# Tuning a nanobody against SH3 domain-binding glutamic acid-rich-like protein

The target is SH3 domain-binding glutamic acid-rich-like protein, a small protein with a thioredoxin-like fold. The site consists mostly of loops, with one helix alongside.

Target sequence: SCISLLVAGTSGIKKKQQDVLGFLEANKIGFEEKDIAANEENRKWMRENVPENSRPATGYPLPPQIFNESQYRGDYDAFFEARENNAVYAFLGLTAPPGSKV

Starting nanobody (VHH): QVQLQESGGGLVQAGSSLRLACAATGSGFAIIEMGWYRQAPGKQRGMVAIISSSGITKYADSVKGRFTISRDNAKNTVYLQMNSLKPEDTATYYCHAGVLLFTEERVTEEHYWGQGTQVTVSS

This is the structural model for those sequences.
């Protein structure tokens, strides 16, 4: 799988993280979770690899942050918009299966 | 906001054991590490033991083999089991937590300290 989600296992953002994870599981899209609380390398990587215009001046952008390999795809709001437009595969940089309506 | 509350200190005789606990409470945070530091009169505060959220531990040389740090992630609580206590372990013990704090706009790294619990070891 190519998709990585940078996540934190606590806080009020947990519902957004679960919404993304649940969608990926329901559609059998492979992914890897990278916890930013448990792994300092994941926090540093996130700070360095989320585009400058998508990250705060200090600290870290809010999880979830979605990557395909090293290519930044977006945050929860971007995922939500893609799902509303039936464009999640394109958003993830993947080819939709035949007959997909998502 | 995160608050740390220590417990378990006291006055004991040399050779005894004590178990310290420190609970992190509040909302909107995730623990990245917790631990204990201690400060005796006339000395600087020094690291005693720390444990990361992934379970990696580190100890001061003076306590290796006698103290064990552990944690309960479900309760955001860290424990320090102090065995074979010596008079030189006498100090105020401070809990420390490094956390990720989640605001509406971003995640920040923050550090919190407890108010301290006294451990006194008499000979």
């Amino acid at each position: 799988s190519c998709i990585s989600l940078l996540v934190a296992g606590t806080s009020g953002i947990k519902k957004k993280q679960q919404d993304v994870l649940g969608f990926l599981e329901a559609n059998k899209i492979g992914f890897e979770e990278k916890d930013i609380a448990a792994n300092e390398e994941n926090r540093k990587w996130m700070r360095e690899n989320v585009p400058e215009n998508s990250r705060p001046a200090t600290g870290y952008p809010l999880p979830p942050q979605i990557f395909n390999e090293s290519q930044y795809r977006g945050d929860y709001d971007a995922f939500f918009e893609a799902r509303e437009n039936n464009a999640v595969y394109a958003f993830l940089g993947l080819t939709a299966p035949p007959g997909s309506k998502v | 906001q995160v608050q740390l509350q220590e417990s378990g200190g006291g006055l004991v005789q040399a050779g005894s054991s004590l178990r310290l606990a420190c609970a992190a409470t509040g909302s909107g945070f995730a623990i990245i590490e917790m631990g204990w530091y201690r400060q005796a009169p006339g000395k600087q505060r020094g690291m005693v033991a720390i444990i990361s959220s992934s379970g990696i531990t580190k100890y001061a040389d003076s306590v290796k083999g006698r103290f064990t740090i552990s944690r309960d992630n479900a309760k955001n609580t860290v424990y320090l089991q102090m065995n074979s206590l010596k008079p030189e372990d006498t100090a105020t013990y401070y809990c420390h937590a490094g956390v990720l704090l989640f605001t509406e706009e971003r995640v920040t790294e923050e550090h919190y300290w407890g108010q301290g619990t006294q451990v006194t070891v008499s000979s």

Numbering is sequential along each chain, without an antibody scheme. All structures and outcomes here are computed predictions, and none comes from an experiment.

The target's loops supply Ala8 to Ile13, Ile36 to Ala38 and Pro56 to Pro63, and its helix supplies Arg43, Met46 and Arg47. Each round makes several nanobody substitutions in the running best and is compared with it.

## CDR3 and the target's Tyr60 loop

Round 1, Ser53→Ala + Ser54→Gly + Glu105→Arg + Val107→Leu, is expected to enhance affinity. In CDR3, Leu107 keeps valine's backbone hydrogen bond to target Tyr60 and its packing on Tyr60 and Leu62, while also reaching Pro63. In CDR2, Ala53 now packs on target Ala38, and in CDR1, Phe29 gains a backbone bond to target Ser11. Better nonpolar fit may explain the gain, though no substitution is isolated. This becomes the running best.

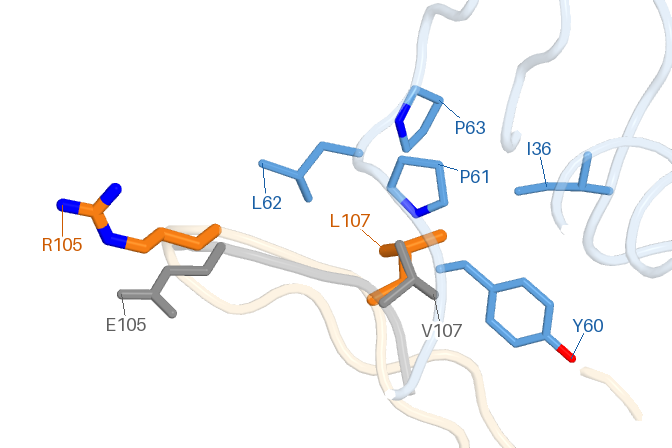
Val107→Leu and Glu105→Arg near target Tyr60, Leu62 and Pro63, with old side chains gray, new ones orange and target residues blue. Each close-up shows one of several predicted models, with close polar atoms joined by dashes; the text goes by what most predictions agree on, which may be fewer bonds.

## CDR1 and CDR3 around target Ala37

In round 2, Ala30→Met + Ile31→Leu + Leu100→Pro + Arg105→Asn is predicted to be strongly deleterious, leaving no reliable binding pose. CDR3's Leu100 had rested against target Ile36, Ala37, Arg43 and Tyr60, and CDR1's Ala30 against target Thr10. Proline shortens the side chain and constrains the backbone, making it a plausible culprit.

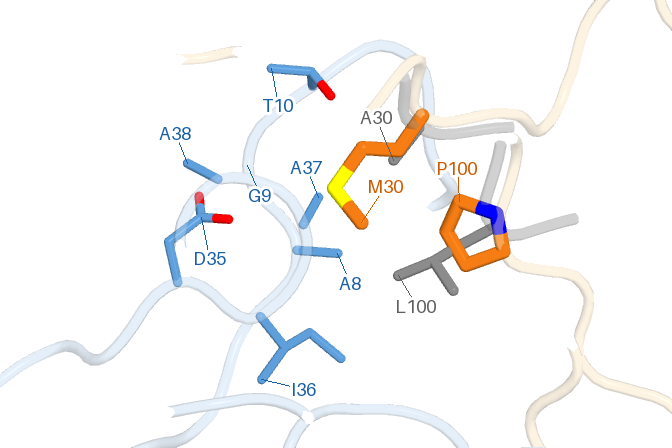
Ala30→Met and Leu100→Pro, laid onto the earlier pose, near target Thr10, Ile36 and Ala37.

Round 3 brings Phe29→Trp + Ala30→Val + Gly54→Thr and is expected to reduce affinity. Trp29 loses phenylalanine's hold on target Ser11, and Val30 loses alanine's packing on target Thr10. Thr54 settles against target Ala38, but the bulkier CDR1 seems to fit less well.

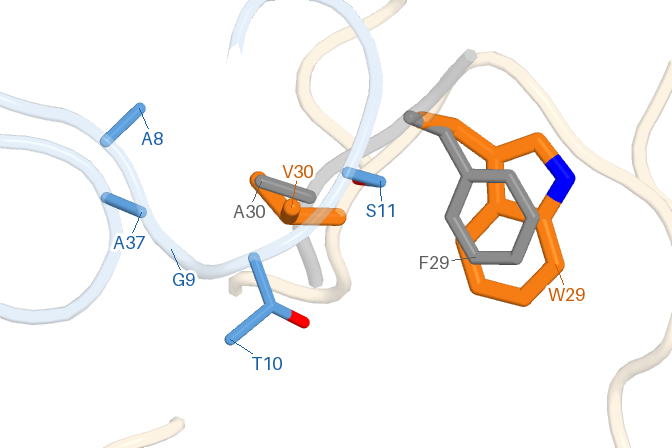
Ala30→Val and Phe29→Trp beside target Thr10, Ser11 and Ala37.

## CDR3 along target Pro56 to Pro63

For round 4, Ala53→Thr + Leu100→Asp + Arg106→Asn + Leu107→Met, the prediction is sharply reduced affinity. No dependable pose emerges. Asp100 would put a charge where leucine covered largely nonpolar surface, probably at a high cost in lost hydration. Arg106, which hydrogen-bonded to target Thr58, is replaced too.

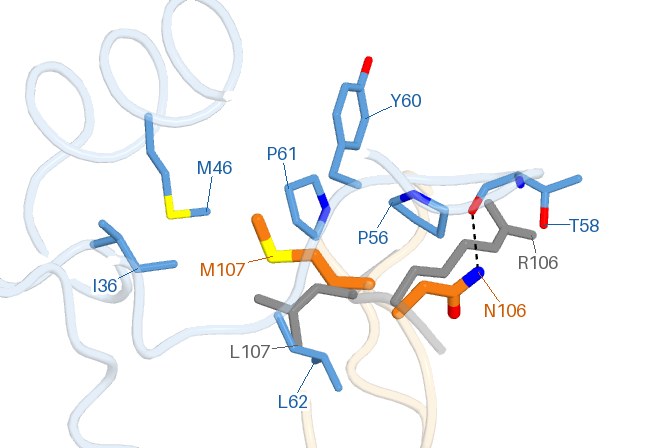
Leu107→Met and Arg106→Asn with target Pro56, Thr58 and Tyr60.

Round 5, Ile31→Leu + Ile32→Val + Glu104→Asn + Arg106→Ser, is predicted to be neutral. Ser106 still touches target Pro56 but drops the hydrogen bonds to Thr58, suggesting they are dispensable, although binder Glu109 may compensate by bonding to target Tyr60. Val32 retains isoleucine's packing on target Arg43, and positions 31 and 104 remain peripheral.

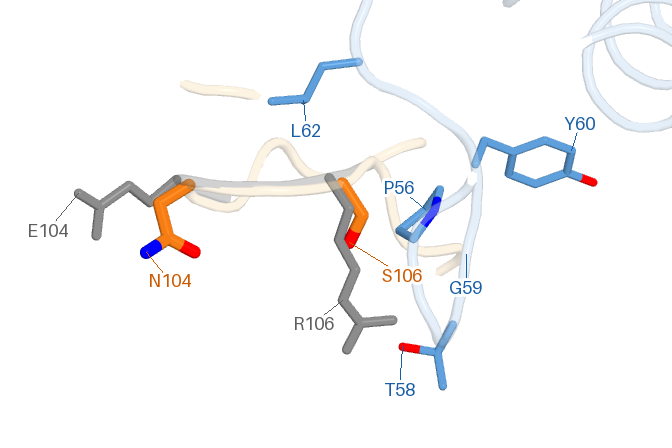
Arg106→Ser and Glu104→Asn near target Pro56, Thr58 and Leu62.

With Leu100→Gly + Arg105→Pro + Arg106→Ala + Leu107→Lys, round 6 is expected to reduce affinity severely. The complex cannot be placed with confidence. Both leucines had packed on target Tyr60, and replacing them with glycine and a charged lysine likely strips the interface of its nonpolar core.

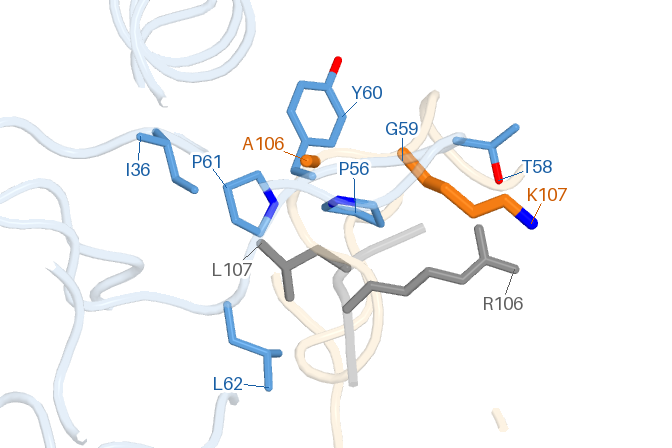
Leu107→Lys and Arg106→Ala, superimposed on the earlier pose, beside target Pro56, Tyr60 and Leu62.

## The surface around target Ile13

Round 7 combines Phe29→Leu + Leu100→Asp + Phe102→Leu and is predicted to be highly deleterious. Again there is no trustworthy pose. CDR3's Phe102 had packed on target Ile13 and Pro63, and leucine at least preserves its hydrophobic character. Asp100, shared with round 4, is the likelier cause.

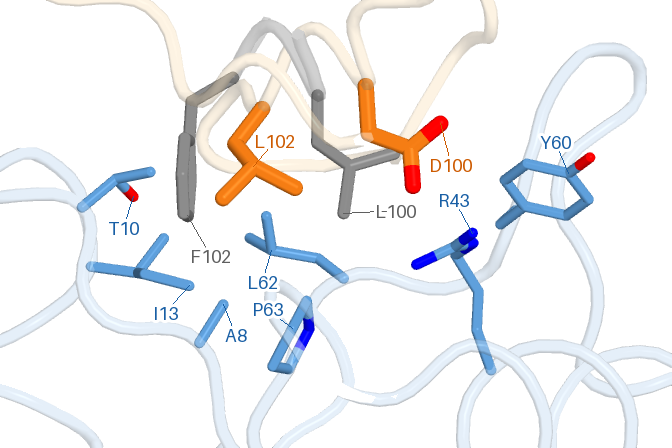
Phe102→Leu and Leu100→Asp near target Ile13, Arg43 and Pro63.

A large reduction in affinity is expected from round 8, Ala30→Leu + Leu100→Met + Phe102→Tyr + Leu107→Met. Met100 keeps target Tyr60 but loses Ile36, Ala37 and Arg43. Leu30 leaves target Thr10, Tyr102 leaves target Pro63, and Met107 trades target Leu62 for Ile36. Hydrophobicity alone seems insufficient at position 100, where leucine's branched shape may matter.

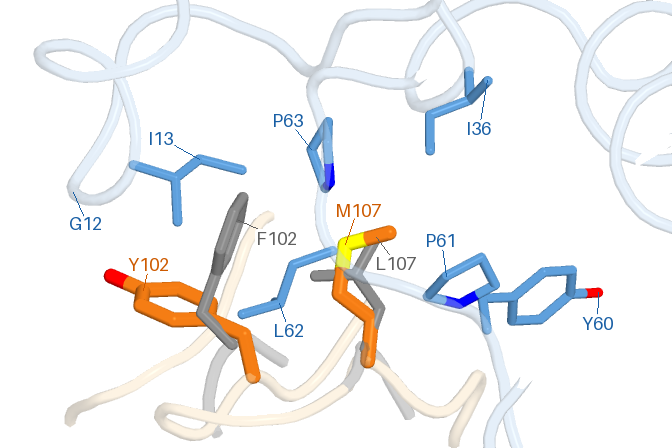
Leu107→Met and Phe102→Tyr with target Ile13, Ile36 and Tyr60.

In round 9, Phe29→Leu + Phe102→Glu + Arg105→Ser is predicted to leave affinity about unchanged. Glu102 replaces aromatic packing with hydrogen bonds to target Thr10 and the backbone of Gly12 and Ile13. That loop apparently accepts a polar partner too. Leu29 gives up target Ser11, while Ser105, like arginine, only grazes target Leu62.

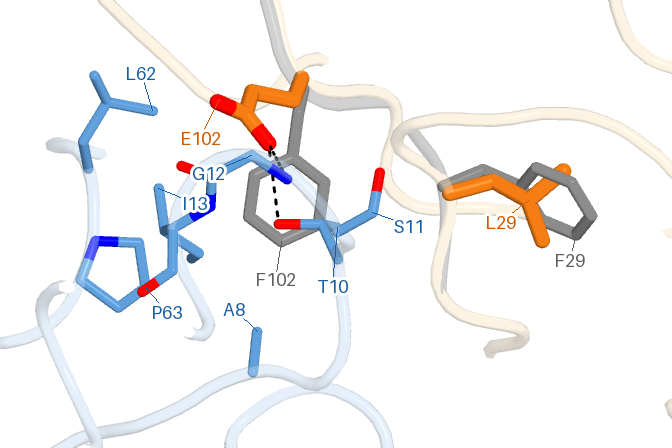
Phe102→Glu and Phe29→Leu beside target Thr10, Gly12 and Ile13.

## Facing the target's Arg43 helix

Round 10, Ile32→Leu + Arg105→Lys + Glu109→Ala, is predicted to be markedly deleterious, with no credible pose. CDR1's Ile32 had packed on target Arg43, and leucine branches differently. CDR3's Glu109 only brushes target Tyr60 in the running best, but forms a salt bridge with Arg43 in the starting design, so losing its charge could matter.

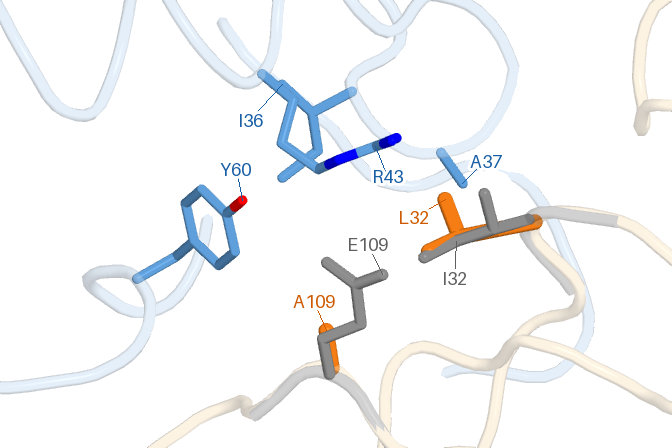
Ile32→Leu and Glu109→Ala, placed on the earlier pose, near target Arg43 and Tyr60.

The prediction for round 11, Ile32→Thr + Thr103→Lys + Arg105→Lys, is neutral. Thr32 packs on target Ala37 instead of Arg43, and binder Glu109 pairs with Arg43. Both lysines remain at the margin of target Leu62. Since Lys105 is tolerated here, suspicion for round 10 falls on Leu32, Ala109 or both.

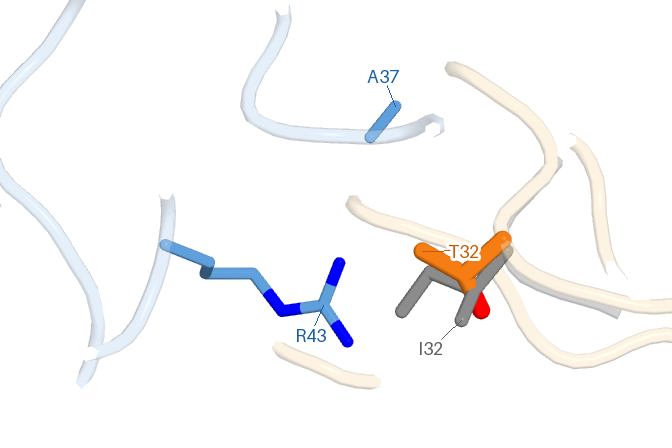
Ile32→Thr beside target Ala37 and Arg43.

## The rim at target Gly12 and Ala38

Round 12 tries Ala53→Ser + Gly98→Asn + Phe102→Tyr, also predicted to be neutral. Ser53 exchanges packing for hydrogen bonds to the backbone of target Ala37 and Ala38, and position 98 stays out of contact. Tyr102 keeps target Ile13 and swaps Pro63 for Leu62, so tyrosine alone is unlikely to explain round 8.

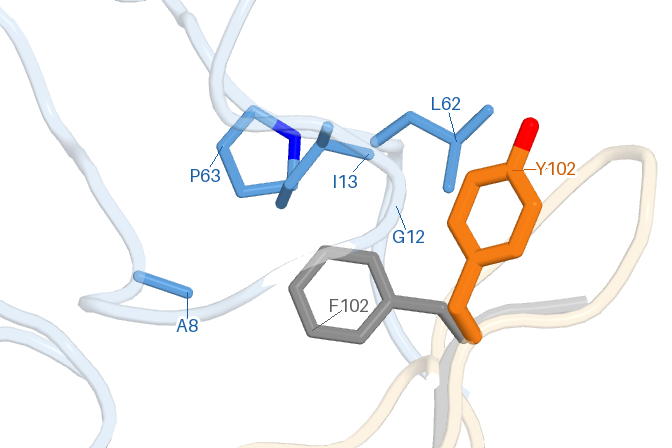
Phe102→Tyr among target Ile13, Leu62 and Pro63.

Little change in affinity is expected from round 13, Gly28→Ser + Phe102→Leu + Arg106→Tyr. Leu102 lies against target Gly12, Ile13 and Leu62, while Tyr106 keeps target Pro56 without bonding to Thr58. CDR1's Ser28 makes only glancing contact. With Leu29 and Leu102 each now tolerated, Asp100 looks more responsible for round 7.

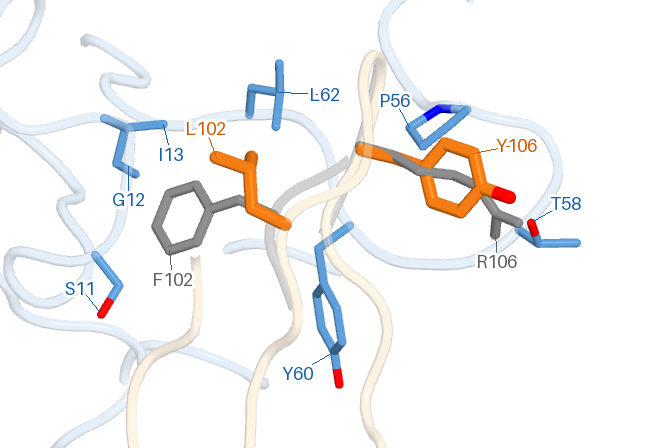
Phe102→Leu and Arg106→Tyr near target Ile13, Pro56 and Leu62.

Round 14, Ser27→Thr + Gly28→Ala + Gly54→Arg + Phe102→Val, is predicted to be neutral. Positions 27 and 28 contribute little contact before or after. The smaller Val102 loses close packing on target Ile13 and Pro63, possibly offset by Arg54 lying along target Ala38 and Asn39.

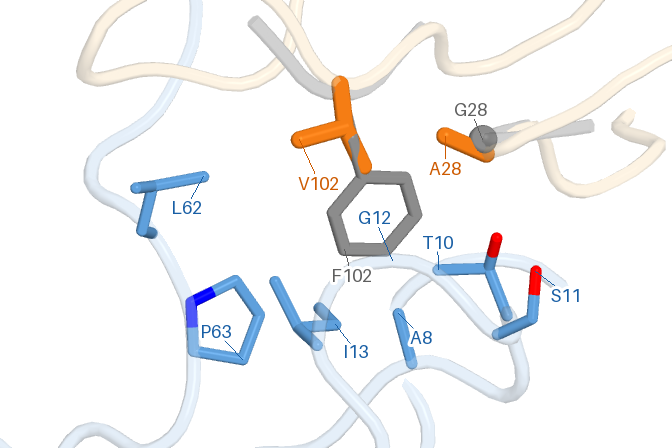
Phe102→Val and Gly28→Ala beside target Thr10, Gly12 and Ile13.

## The target's Tyr60 loop and its flanks

In round 15, Phe29→Asp + Gly54→Glu + Glu104→Met + Leu107→Phe is expected to reduce affinity. Phe107 reaches further, adding target Ile36, Arg43, Met46 and Pro61, but binder Leu100 loses Ile36, which suggests crowding. Asp29 lets go of target Ser11, and Glu54 sits near target Asp35, where like charges probably repel.

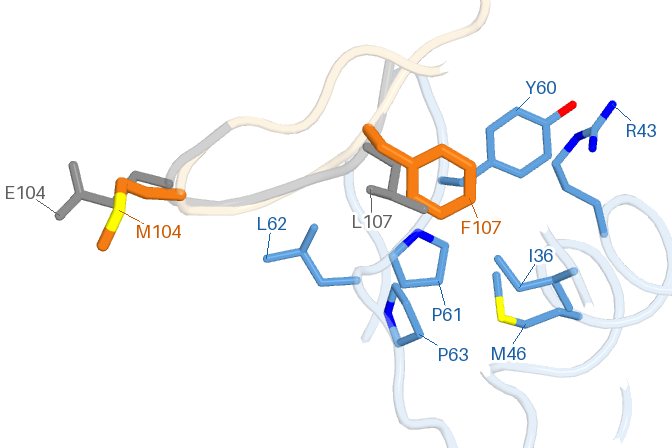
Leu107→Phe and Glu104→Met with target Ile36, Met46, Tyr60 and Leu62.

Round 16, Gly28→Arg + Glu104→Ala + Arg106→Tyr, is predicted to be beneficial and is carried forward. Arg28 hydrogen-bonds to the backbone of target Gly12, which glycine did not contact. Tyr106 replaces arginine's hydrogen bonds with packing on target Thr58 and keeps Pro56, while Ala104 remains marginal. Binder Gly54 gains a backbone bond to target Ala38, though both CDR3 leucines shed some packing. Tyr106 also appeared in neutral round 13, so the gain may depend on Arg28, Ala104 or the combination.

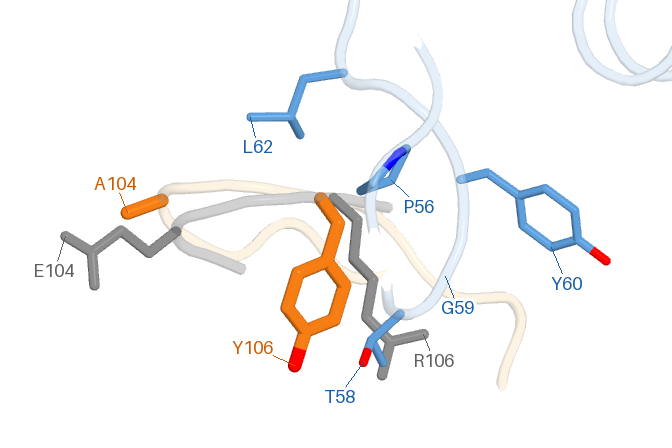
Arg106→Tyr and Glu104→Ala near target Pro56, Thr58 and Leu62.

## What the target asks of a binder

The best design overall carries the substitutions from rounds 1 and 16. Its modelled interface is confident, and its predicted affinity is far above that of the starting nanobody.

Final sequence: QVQLQESGGGLVQAGSSLRLACAATGSRFAIIEMGWYRQAPGKQRGMVAIISAGGITKYADSVKGRFTISRDNAKNTVYLQMNSLKPEDTATYYCHAGVLLFTARYLTEEHYWGQGTQVTVSS

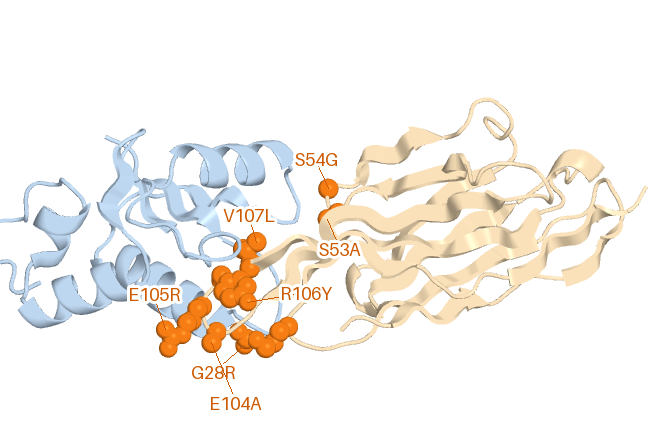
The final complex, with the target pale blue, the binder pale orange and side chains that differ from the start as orange spheres.

The predictions favor a core of branched nonpolar side chains: binder Leu100 against target Ile36, Ala37 and Arg43, and binder Leu107 against target Tyr60 and Leu62, secured by a backbone hydrogen bond. Every variant replacing Leu100 fares much worse, though each carries other substitutions too. Nearby, they favor a β-branched residue at binder position 32 and the acidic Glu109, which finally pairs with target Arg43 and Arg47.

At the rim, the favored binder has Arg28 and Phe29 bonding to the target's Thr10 to Gly12 loop, small Ala53 and Gly54 at target Ala38, and Tyr106 over target Pro56 and Thr58. Binder position 102 accepts aromatic, aliphatic or acidic side chains, and positions 103 to 105 make little contact.

The predictions argue against replacing Leu100 and, more tentatively, against enlarging Ala30, putting methionine, lysine or phenylalanine at binder position 107, or placing an acid beside target Asp35.